Biochemist: The target is the polyhydroxyalkanoic acid inclusion protein PhaP_Bmeg, from Bacillales.

Its sequence is: MEATMVKSYLQKSLEEWKDDISVVLTEIDKEYEEVAQELKVYSYKYGITKQVIQSTVNEEIIENIRQRYHKPFEESYNQLKEYIKELEEKQRVFQMFVQKIDEVNRKESTKNTM

The starting minibinder is: SGLSPEEQRGRAMREFIARIAVIRPRLRDDHREMRENRAAAASGGSLPEKMRATSRASKKADELIELTASLLSDIPASQ

The predicted pose of the binder on its target:
């Protein structure tokens, strides 16, 4: 029957679309893990250089450490924090797309009999 | 009376399936953009260059998210 063939083709097309979305989601998950590790590293670098500055009395050394190390580490830490928020948002949205496609496929598999 | 509801739904389904085929290359482009962004960061580019790549990737993904959401809302469901 043509209606049955169109339903089957729709379900197949939805599955293929979900697979493409899932590939993107997998890449987002991998990048999230990598950025989370970088954020942890820069959190330590930022904290350690702050501690060194607080333990040092020589003003020239303090300013050199702040400009060459502490300030760039803080900037990187803040940028990584913002990027992680963007990745989390994308993860949530793509996960929702996958869930919605799965829901549509279940509804199309279920007969609405009267 | 007029074109049957089943005939209208069948045409809407075929059109929707065609729109899926159009959006799938866009998803592959978004995947490529994300890989390129990571490659740029690994190449040791300056922090401003890294952030510009991130911003471009983020904007492209936002546009794709809107298109995908619009397409999902147009699914010709049985109800």
């Amino acid at each position: 029957m043509e209606a049955t063939m169109v339903k089957s083709y729709l379900q197949k097309s939805l599955e293929e679309w979900k697979d493409d979305i899932s590939v993107v989601l997998t890449e987002i998950d991998k990048e999230y893990e990598e950025v989370a590790q970088e954020l942890k590293v820069y959190s330590y670098k930022y904290g350690i250089t702050k501690q060194v500055i607080q333990s040092t009395v020589n003003e020239e050394i303090i300013e050199n450490i702040r400009q060459r190390y502490h300030k760039p580490f803080e900037e990187s830490y803040n940028q990584l924090k913002e990027y992680i928020k963007e990745l989390e948002e994308k993860q949530r949205v793509f996960q929702m797309f996958v869930q919605k496609i799965d829901e549509v496929n279940r509804k199309e598999s279920t007969k609405n009999t009267m | 009376s007029g074109l049957s509801p089943e005939e209208q739904r069948g045409r809407a389904m075929r059109e929707f399936i065609a729109r899926i085929a159009v959006i799938r290359p866009r998803l592959r482009d978004d995947h490529r953009e994300m890989r390129e962004n990571r490659a740029a960061a690994a190449s040791g580019g300056s922090l401003p260059e890294k952030m510009r790549a991130t911003s471009r990737a983020s904007k492209k993904a936002d546009e794709l998210i809107e298109l995908t959401a619009s397409l999902l809302s147009d699914i010709p469901a049985s109800q």

Structural biologist: All the structures and outcomes here are computed predictions rather than measurements, and real binding may differ.

Biochemist: What does Ala57Glu do in the binder's second helix?

Structural biologist: Ala57 has no steady contact with the target. The mutant is a predicted loss against the starting design, which remains the incumbent. It has no reliable bound position, and the contacts do not explain why.

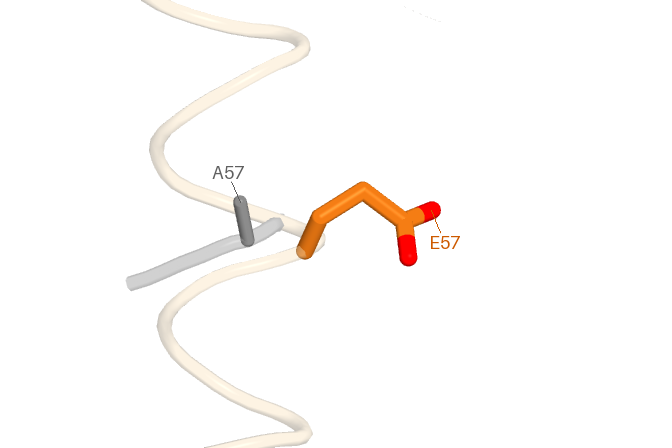
Ala57Glu, with the old side chain in gray and the new in orange; target residues, blue in these close-ups, are too distant to appear here. In every panel, a dashed line is a polar contact in that particular model; only those that persist from model to model count as bonds in the text.

Biochemist: And Pro76Lys, near the end of that helix?

Structural biologist: Pro76 also lacks a regular partner on the target. Lysine brings a predicted loss. The binder's placement becomes uncertain, with no broken proline contact to account for it.

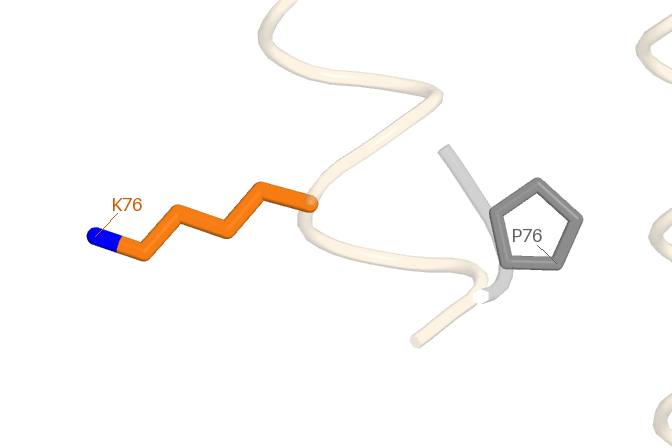
Pro76Lys laid onto the incumbent's pose, with no target residue near enough to draw.

Biochemist: What about Ile20Thr in the first helix?

Structural biologist: Ile20 rests against the target's Ser13 and Trp17. This is a predicted loss, with no convincing docking. Threonine is smaller and more polar, so it probably covers the tryptophan ring less well.

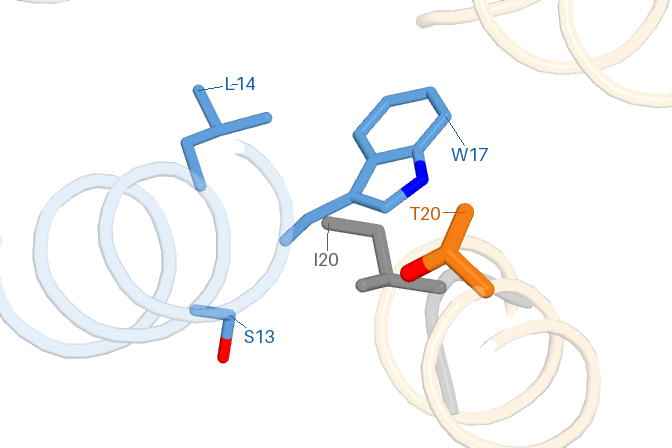
Ile20Thr with target residues Ser13, Leu14 and Trp17.

Biochemist: How does Arg24His fare, one turn along?

Structural biologist: Arg24 lies against the target's Trp17 and forms salt bridges with its Glu16 and Asp20. The prediction is a loss, and the complex is poorly defined. Histidine, shorter and mostly neutral, is unlikely to hold both carboxylates.

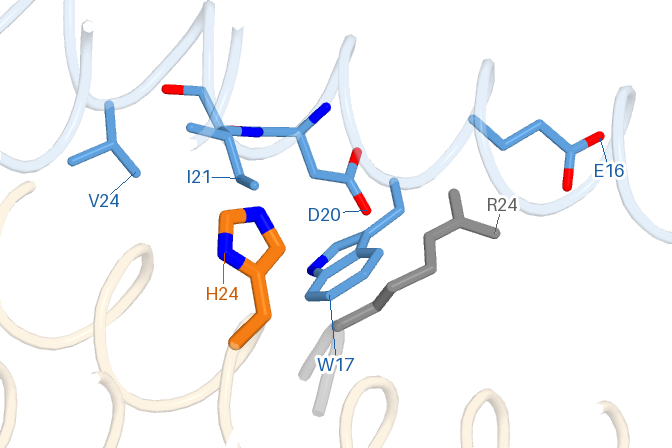
Arg24His laid onto the incumbent's pose, near the target's Glu16, Trp17 and Asp20.

Biochemist: What happens with Ile65Arg in the second helix?

Structural biologist: Ile65 sits on a hydrophobic patch formed by the target's Val93, Phe94 and Phe97. Arginine gives a predicted loss and no dependable binding geometry. Burying a charge among those nonpolar side chains is probably costly.

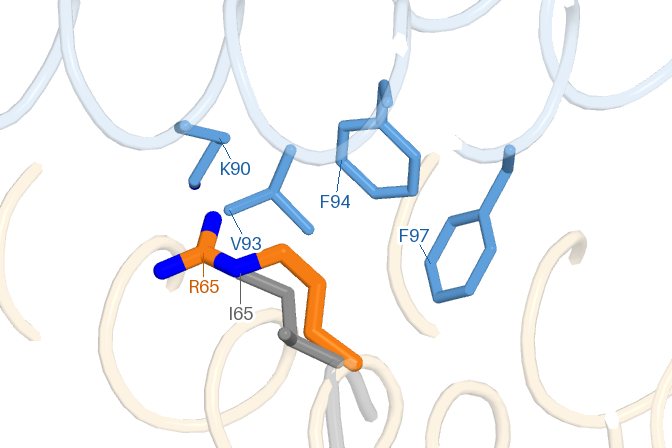
Ile65Arg with target residues Lys90, Val93, Phe94 and Phe97.

Biochemist: And Arg38Pro in the first helix?

Structural biologist: Arg38 pairs with the target's Glu27 and Glu34 and touches its Glu31, though the target's positive Lys30 is close too. A loss is predicted, with the binder's position unresolved. Proline cannot make those salt bridges and may also distort the helix.

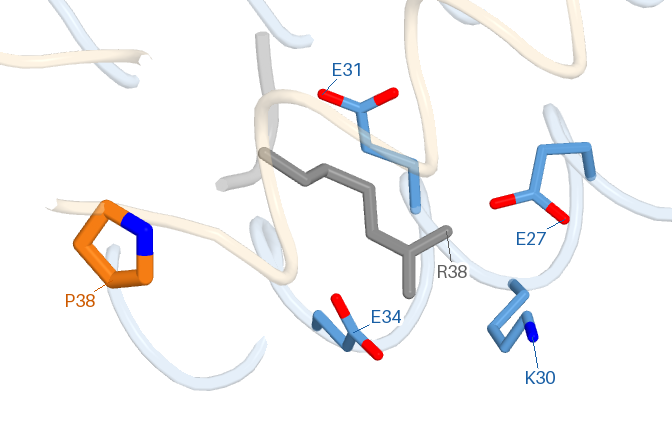
Arg38Pro laid onto the incumbent's pose, beside the target's Glu27, Lys30, Glu31 and Glu34.

Biochemist: What does Ala69Leu do?

Structural biologist: Ala69, in the binder's second helix, touches the target's Phe97. The substitution is a predicted loss, and no trustworthy arrangement emerges. Leucine suits an aromatic neighbor chemically, so the difficulty may be a lack of room.

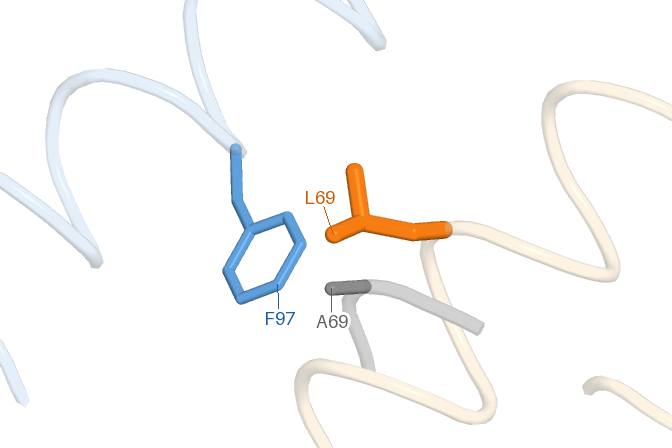
Ala69Leu with the target's Phe97.

Biochemist: How about Ile17Ser?

Structural biologist: From the first helix, Ile17 contacts the target's Tyr9, Leu10 and Ser13. Serine comes out as a predicted loss, leaving the docking in doubt. A small hydroxyl side chain probably cannot replace isoleucine's nonpolar surface.

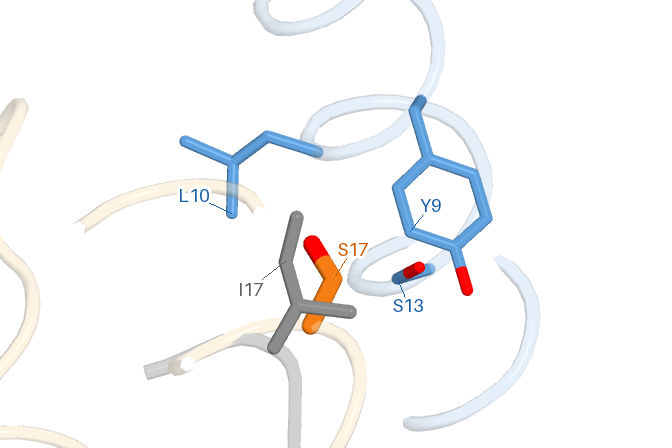
Ile17Ser with target residues Tyr9, Leu10 and Ser13.

Biochemist: And Arg28Pro, in the same helix?

Structural biologist: Arg28 only grazes the target's Asp20. The mutant shows a predicted loss and cannot be placed with confidence. With so little contact at stake, the likelier cause is the backbone, since proline lacks the amide hydrogen that a helix needs.

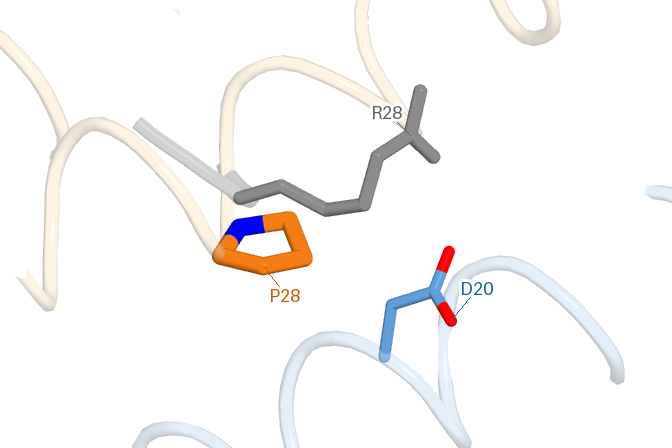
Arg28Pro with the target's Asp20.

Biochemist: What does Arg24Ile give?

Structural biologist: It replaces the arginine that spans the target's Glu16, Trp17 and Asp20. The result is a predicted loss, without a clear binding mode. Isoleucine and histidine both lack arginine's reach and dependable charge, which suggests that the salt bridges matter.

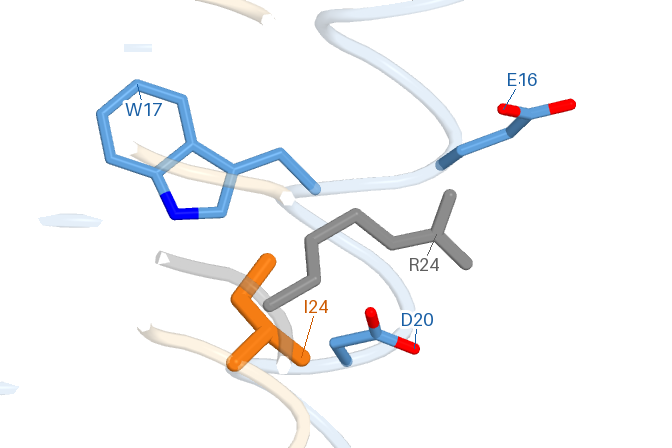
Arg24Ile laid onto the incumbent's pose, with the target's Glu16, Trp17 and Asp20.

Biochemist: What about Phe16His?

Structural biologist: Phe16, in the binder's first helix, leans on the target's Leu10. Histidine leads to a predicted loss and an uncertain complex. Its more polar ring may be a poorer neighbor for leucine. The starting design is still the incumbent.

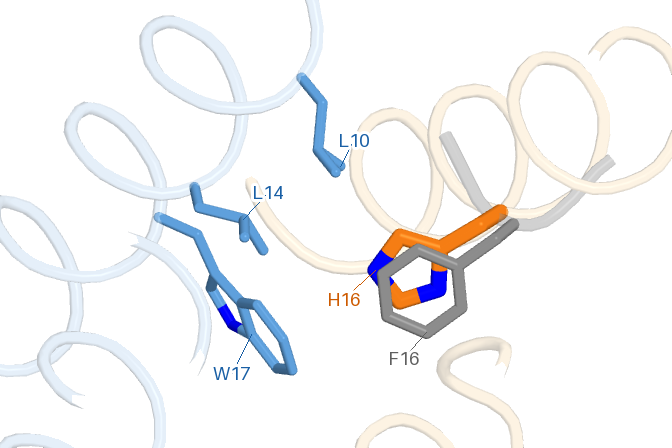
Phe16His with target residues Leu10, Leu14 and Trp17.

Biochemist: And Thr54Arg in the second helix?

Structural biologist: Thr54 touches the target's Tyr83. Here the predicted gain is large, and this mutant becomes the incumbent. Arg54 keeps the tyrosine contact and adds salt bridges to the target's Glu31 and Glu38. Its long chain probably lets it lie along the ring while carrying a positive charge to acids that threonine cannot reach.

Elsewhere, the binder's Leu27 and Leu47 pick up the target's Val24 and Leu80, respectively, and binder Ser58 hydrogen-bonds to target Glu86. That suggests a closer fit beyond the substituted position.

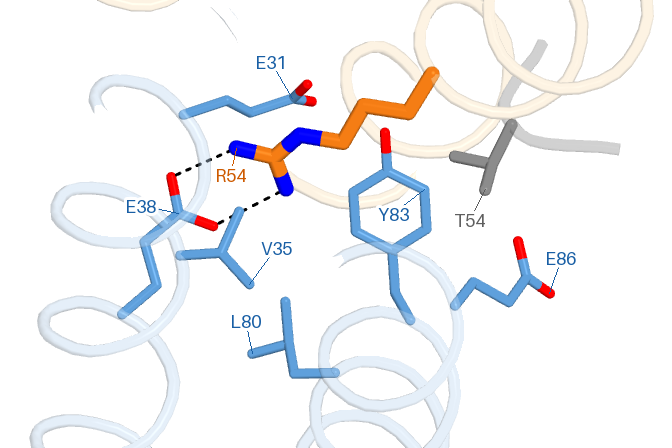
Thr54Arg with target residues including Glu31, Glu38 and Tyr83.

Biochemist: With Arg54 carried forward, what does Gly10Val do?

Structural biologist: Gly10, early in the first helix, makes no lasting target contact. The prediction is essentially unchanged. Valine reaches the target's Glu2, Ala3 and Val6, while the binder's Arg14, Phe16 and Ile20 add contacts with the target's Val6, Trp17 and Leu14, respectively. Why these bring no advantage is unclear, and the incumbent stays.

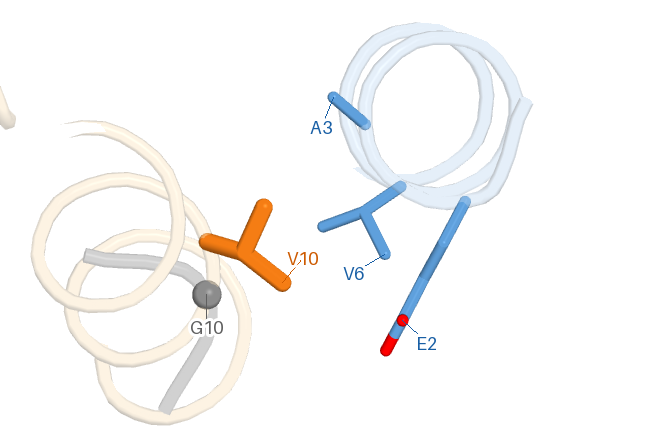
Gly10Val with target residues Glu2, Ala3 and Val6.

Biochemist: And Gly10His?

Structural biologist: Replacing the same unengaged glycine gives neither a predicted gain nor a loss. Histidine touches the target's Ala3. As with valine, contact near the tip of the target's chain may be worth little, and glycine is retained.

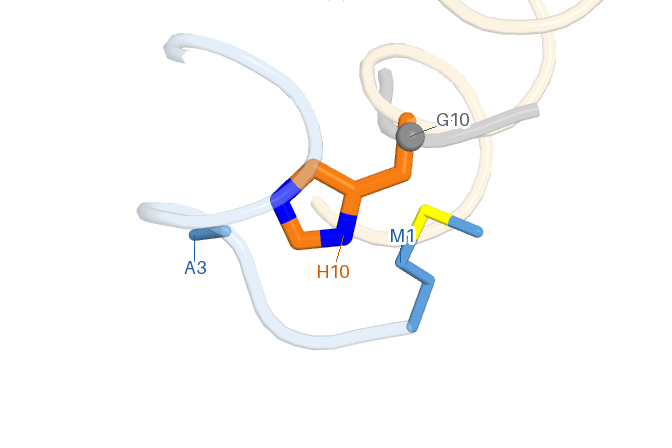
Gly10His with target residues Met1 and Ala3.

Biochemist: How does Ile23Leu compare?

Structural biologist: Ile23, in the first helix, meets the target's Trp17. The mutant is predicted to be level with the incumbent and is not kept. Leucine holds the same contact, so the two isomers seem interchangeable here. Binder Arg14 gains target Val6, while binder Leu27 loses target Val24, and binder Arg38 eases away from the target's Lys30 and Glu34.

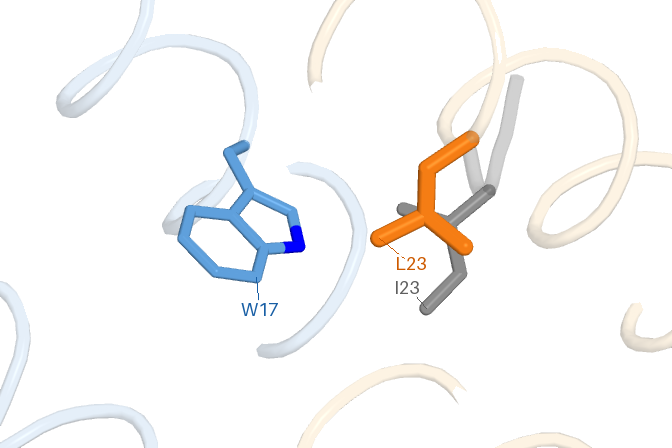
Ile23Leu with the target's Trp17.

Biochemist: What about Pro76Glu?

Structural biologist: Pro76, late in the second helix, still has no steady target partner. Glutamate yields a predicted gain and joins Arg54 in the new incumbent. It forms a salt bridge with the target's Lys100. Charge matching is the likely reason, and would also fit the predicted loss with lysine here, although that was in the starting design.

The binder's Arg14, Ile20 and Met51 also gain the target's Val6, Leu14 and Gln79, respectively. Meanwhile, binder Phe16 lets go of target Leu10, and binder Ile23 of target Trp17.

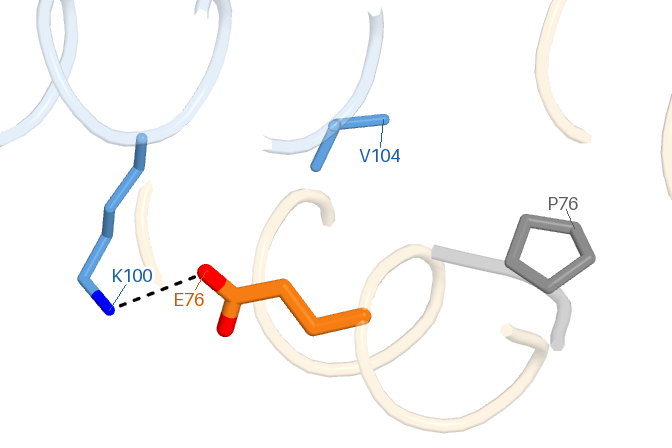
Pro76Glu, with the earlier binder laid onto the mutant's pose, beside the target's Lys100 and Val104.

Biochemist: On that background, what does Ser55Arg do?

Structural biologist: Ser55, in the second helix, has no consistent target contact. No real change is predicted, so serine stays. Arg55 makes a salt bridge to the target's Glu86, and binder Arg54 adds one to target Glu34. However, binder Arg38 loses its own bridge to that glutamate and its contact with target Glu31, so the changes may cancel.

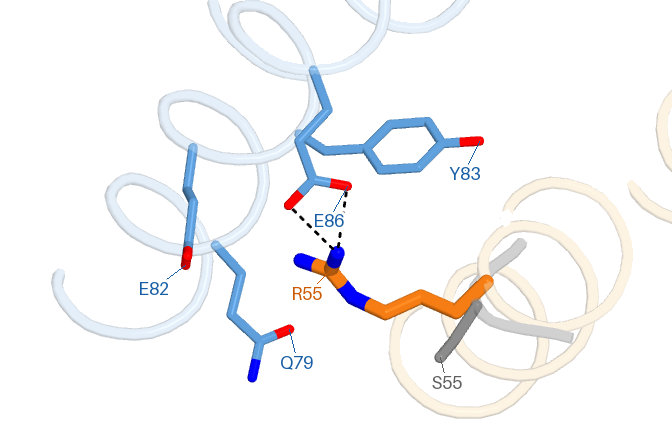
Ser55Arg with target residues Gln79, Glu82, Tyr83 and Glu86.

Biochemist: And Gly10Val, now with Glu76 in the binder?

Structural biologist: In this incumbent, Gly10 just brushes the target's Val6. The predicted outcome is a tie, and the substitution is left out. Valine settles against the target's Ala3 and Val6, again suggesting that this edge of the interface adds little.

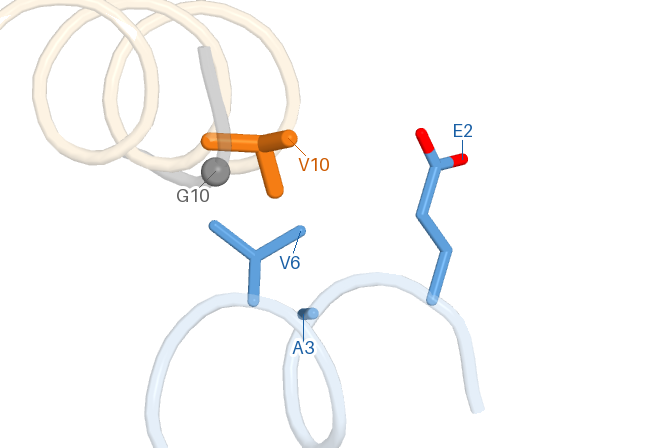
Gly10Val beside the target's Glu2, Ala3 and Val6.

Biochemist: What happens with Arg35Tyr?

Structural biologist: Arg35, in the first helix, lies against the target's Glu27. The prediction is about the same, so the incumbent stands. Tyrosine keeps that contact, while binder Arg38 loses some packing against target Glu34. Arg35 has no salt bridge to give up, which may be why its charge is dispensable.

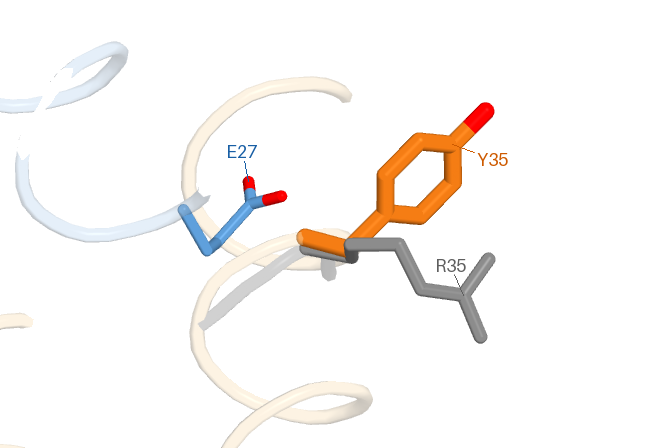
Arg35Tyr with the target's Glu27.

Biochemist: Which design ranks best overall?

Structural biologist: Thr54Arg + Pro76Glu, with a large predicted gain over the start and a confidently modelled interface.

Its sequence is: SGLSPEEQRGRAMREFIARIAVIRPRLRDDHREMRENRAAAASGGSLPEKMRARSRASKKADELIELTASLLSDIEASQ

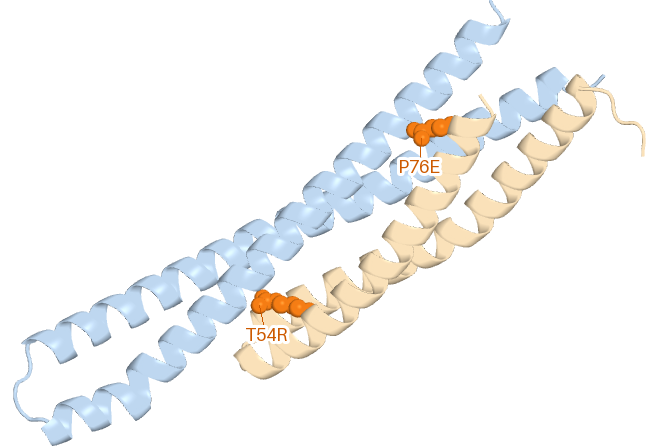
The whole complex, with the target in pale blue, the binder in pale orange, and the side chains from Thr54Arg + Pro76Glu as orange spheres.

Biochemist: So what does this target want from a binder?

Structural biologist: The predictions favor nonpolar packing flanked by matched charges. The binder's Ile17 and Ile20 cover the target helix from Tyr9 to Trp17, and its Ile65, Ala69 and Leu72 gather around the target's Phe97. Binder positions 24, 38 and 54 suit long, positive side chains, with the first facing the target's Glu16 and Asp20 and the others its glutamates from Glu27 to Glu38. Binder position 76 suits an acid, opposite the target's Lys100.

On the binder, they argue against proline at 28 or 38, more polar residues at 16, 17, 20 or 65, leucine's bulk at 69, glutamate at 57, lysine at 76, and giving up Arg24. Those mutants lack reliable structures, so the reasons remain inferences. Extra contacts at 10 or 55 make little difference. What the predictions favor most is a side chain that reaches an opposite charge on the target while preserving the packing and salt bridges around it.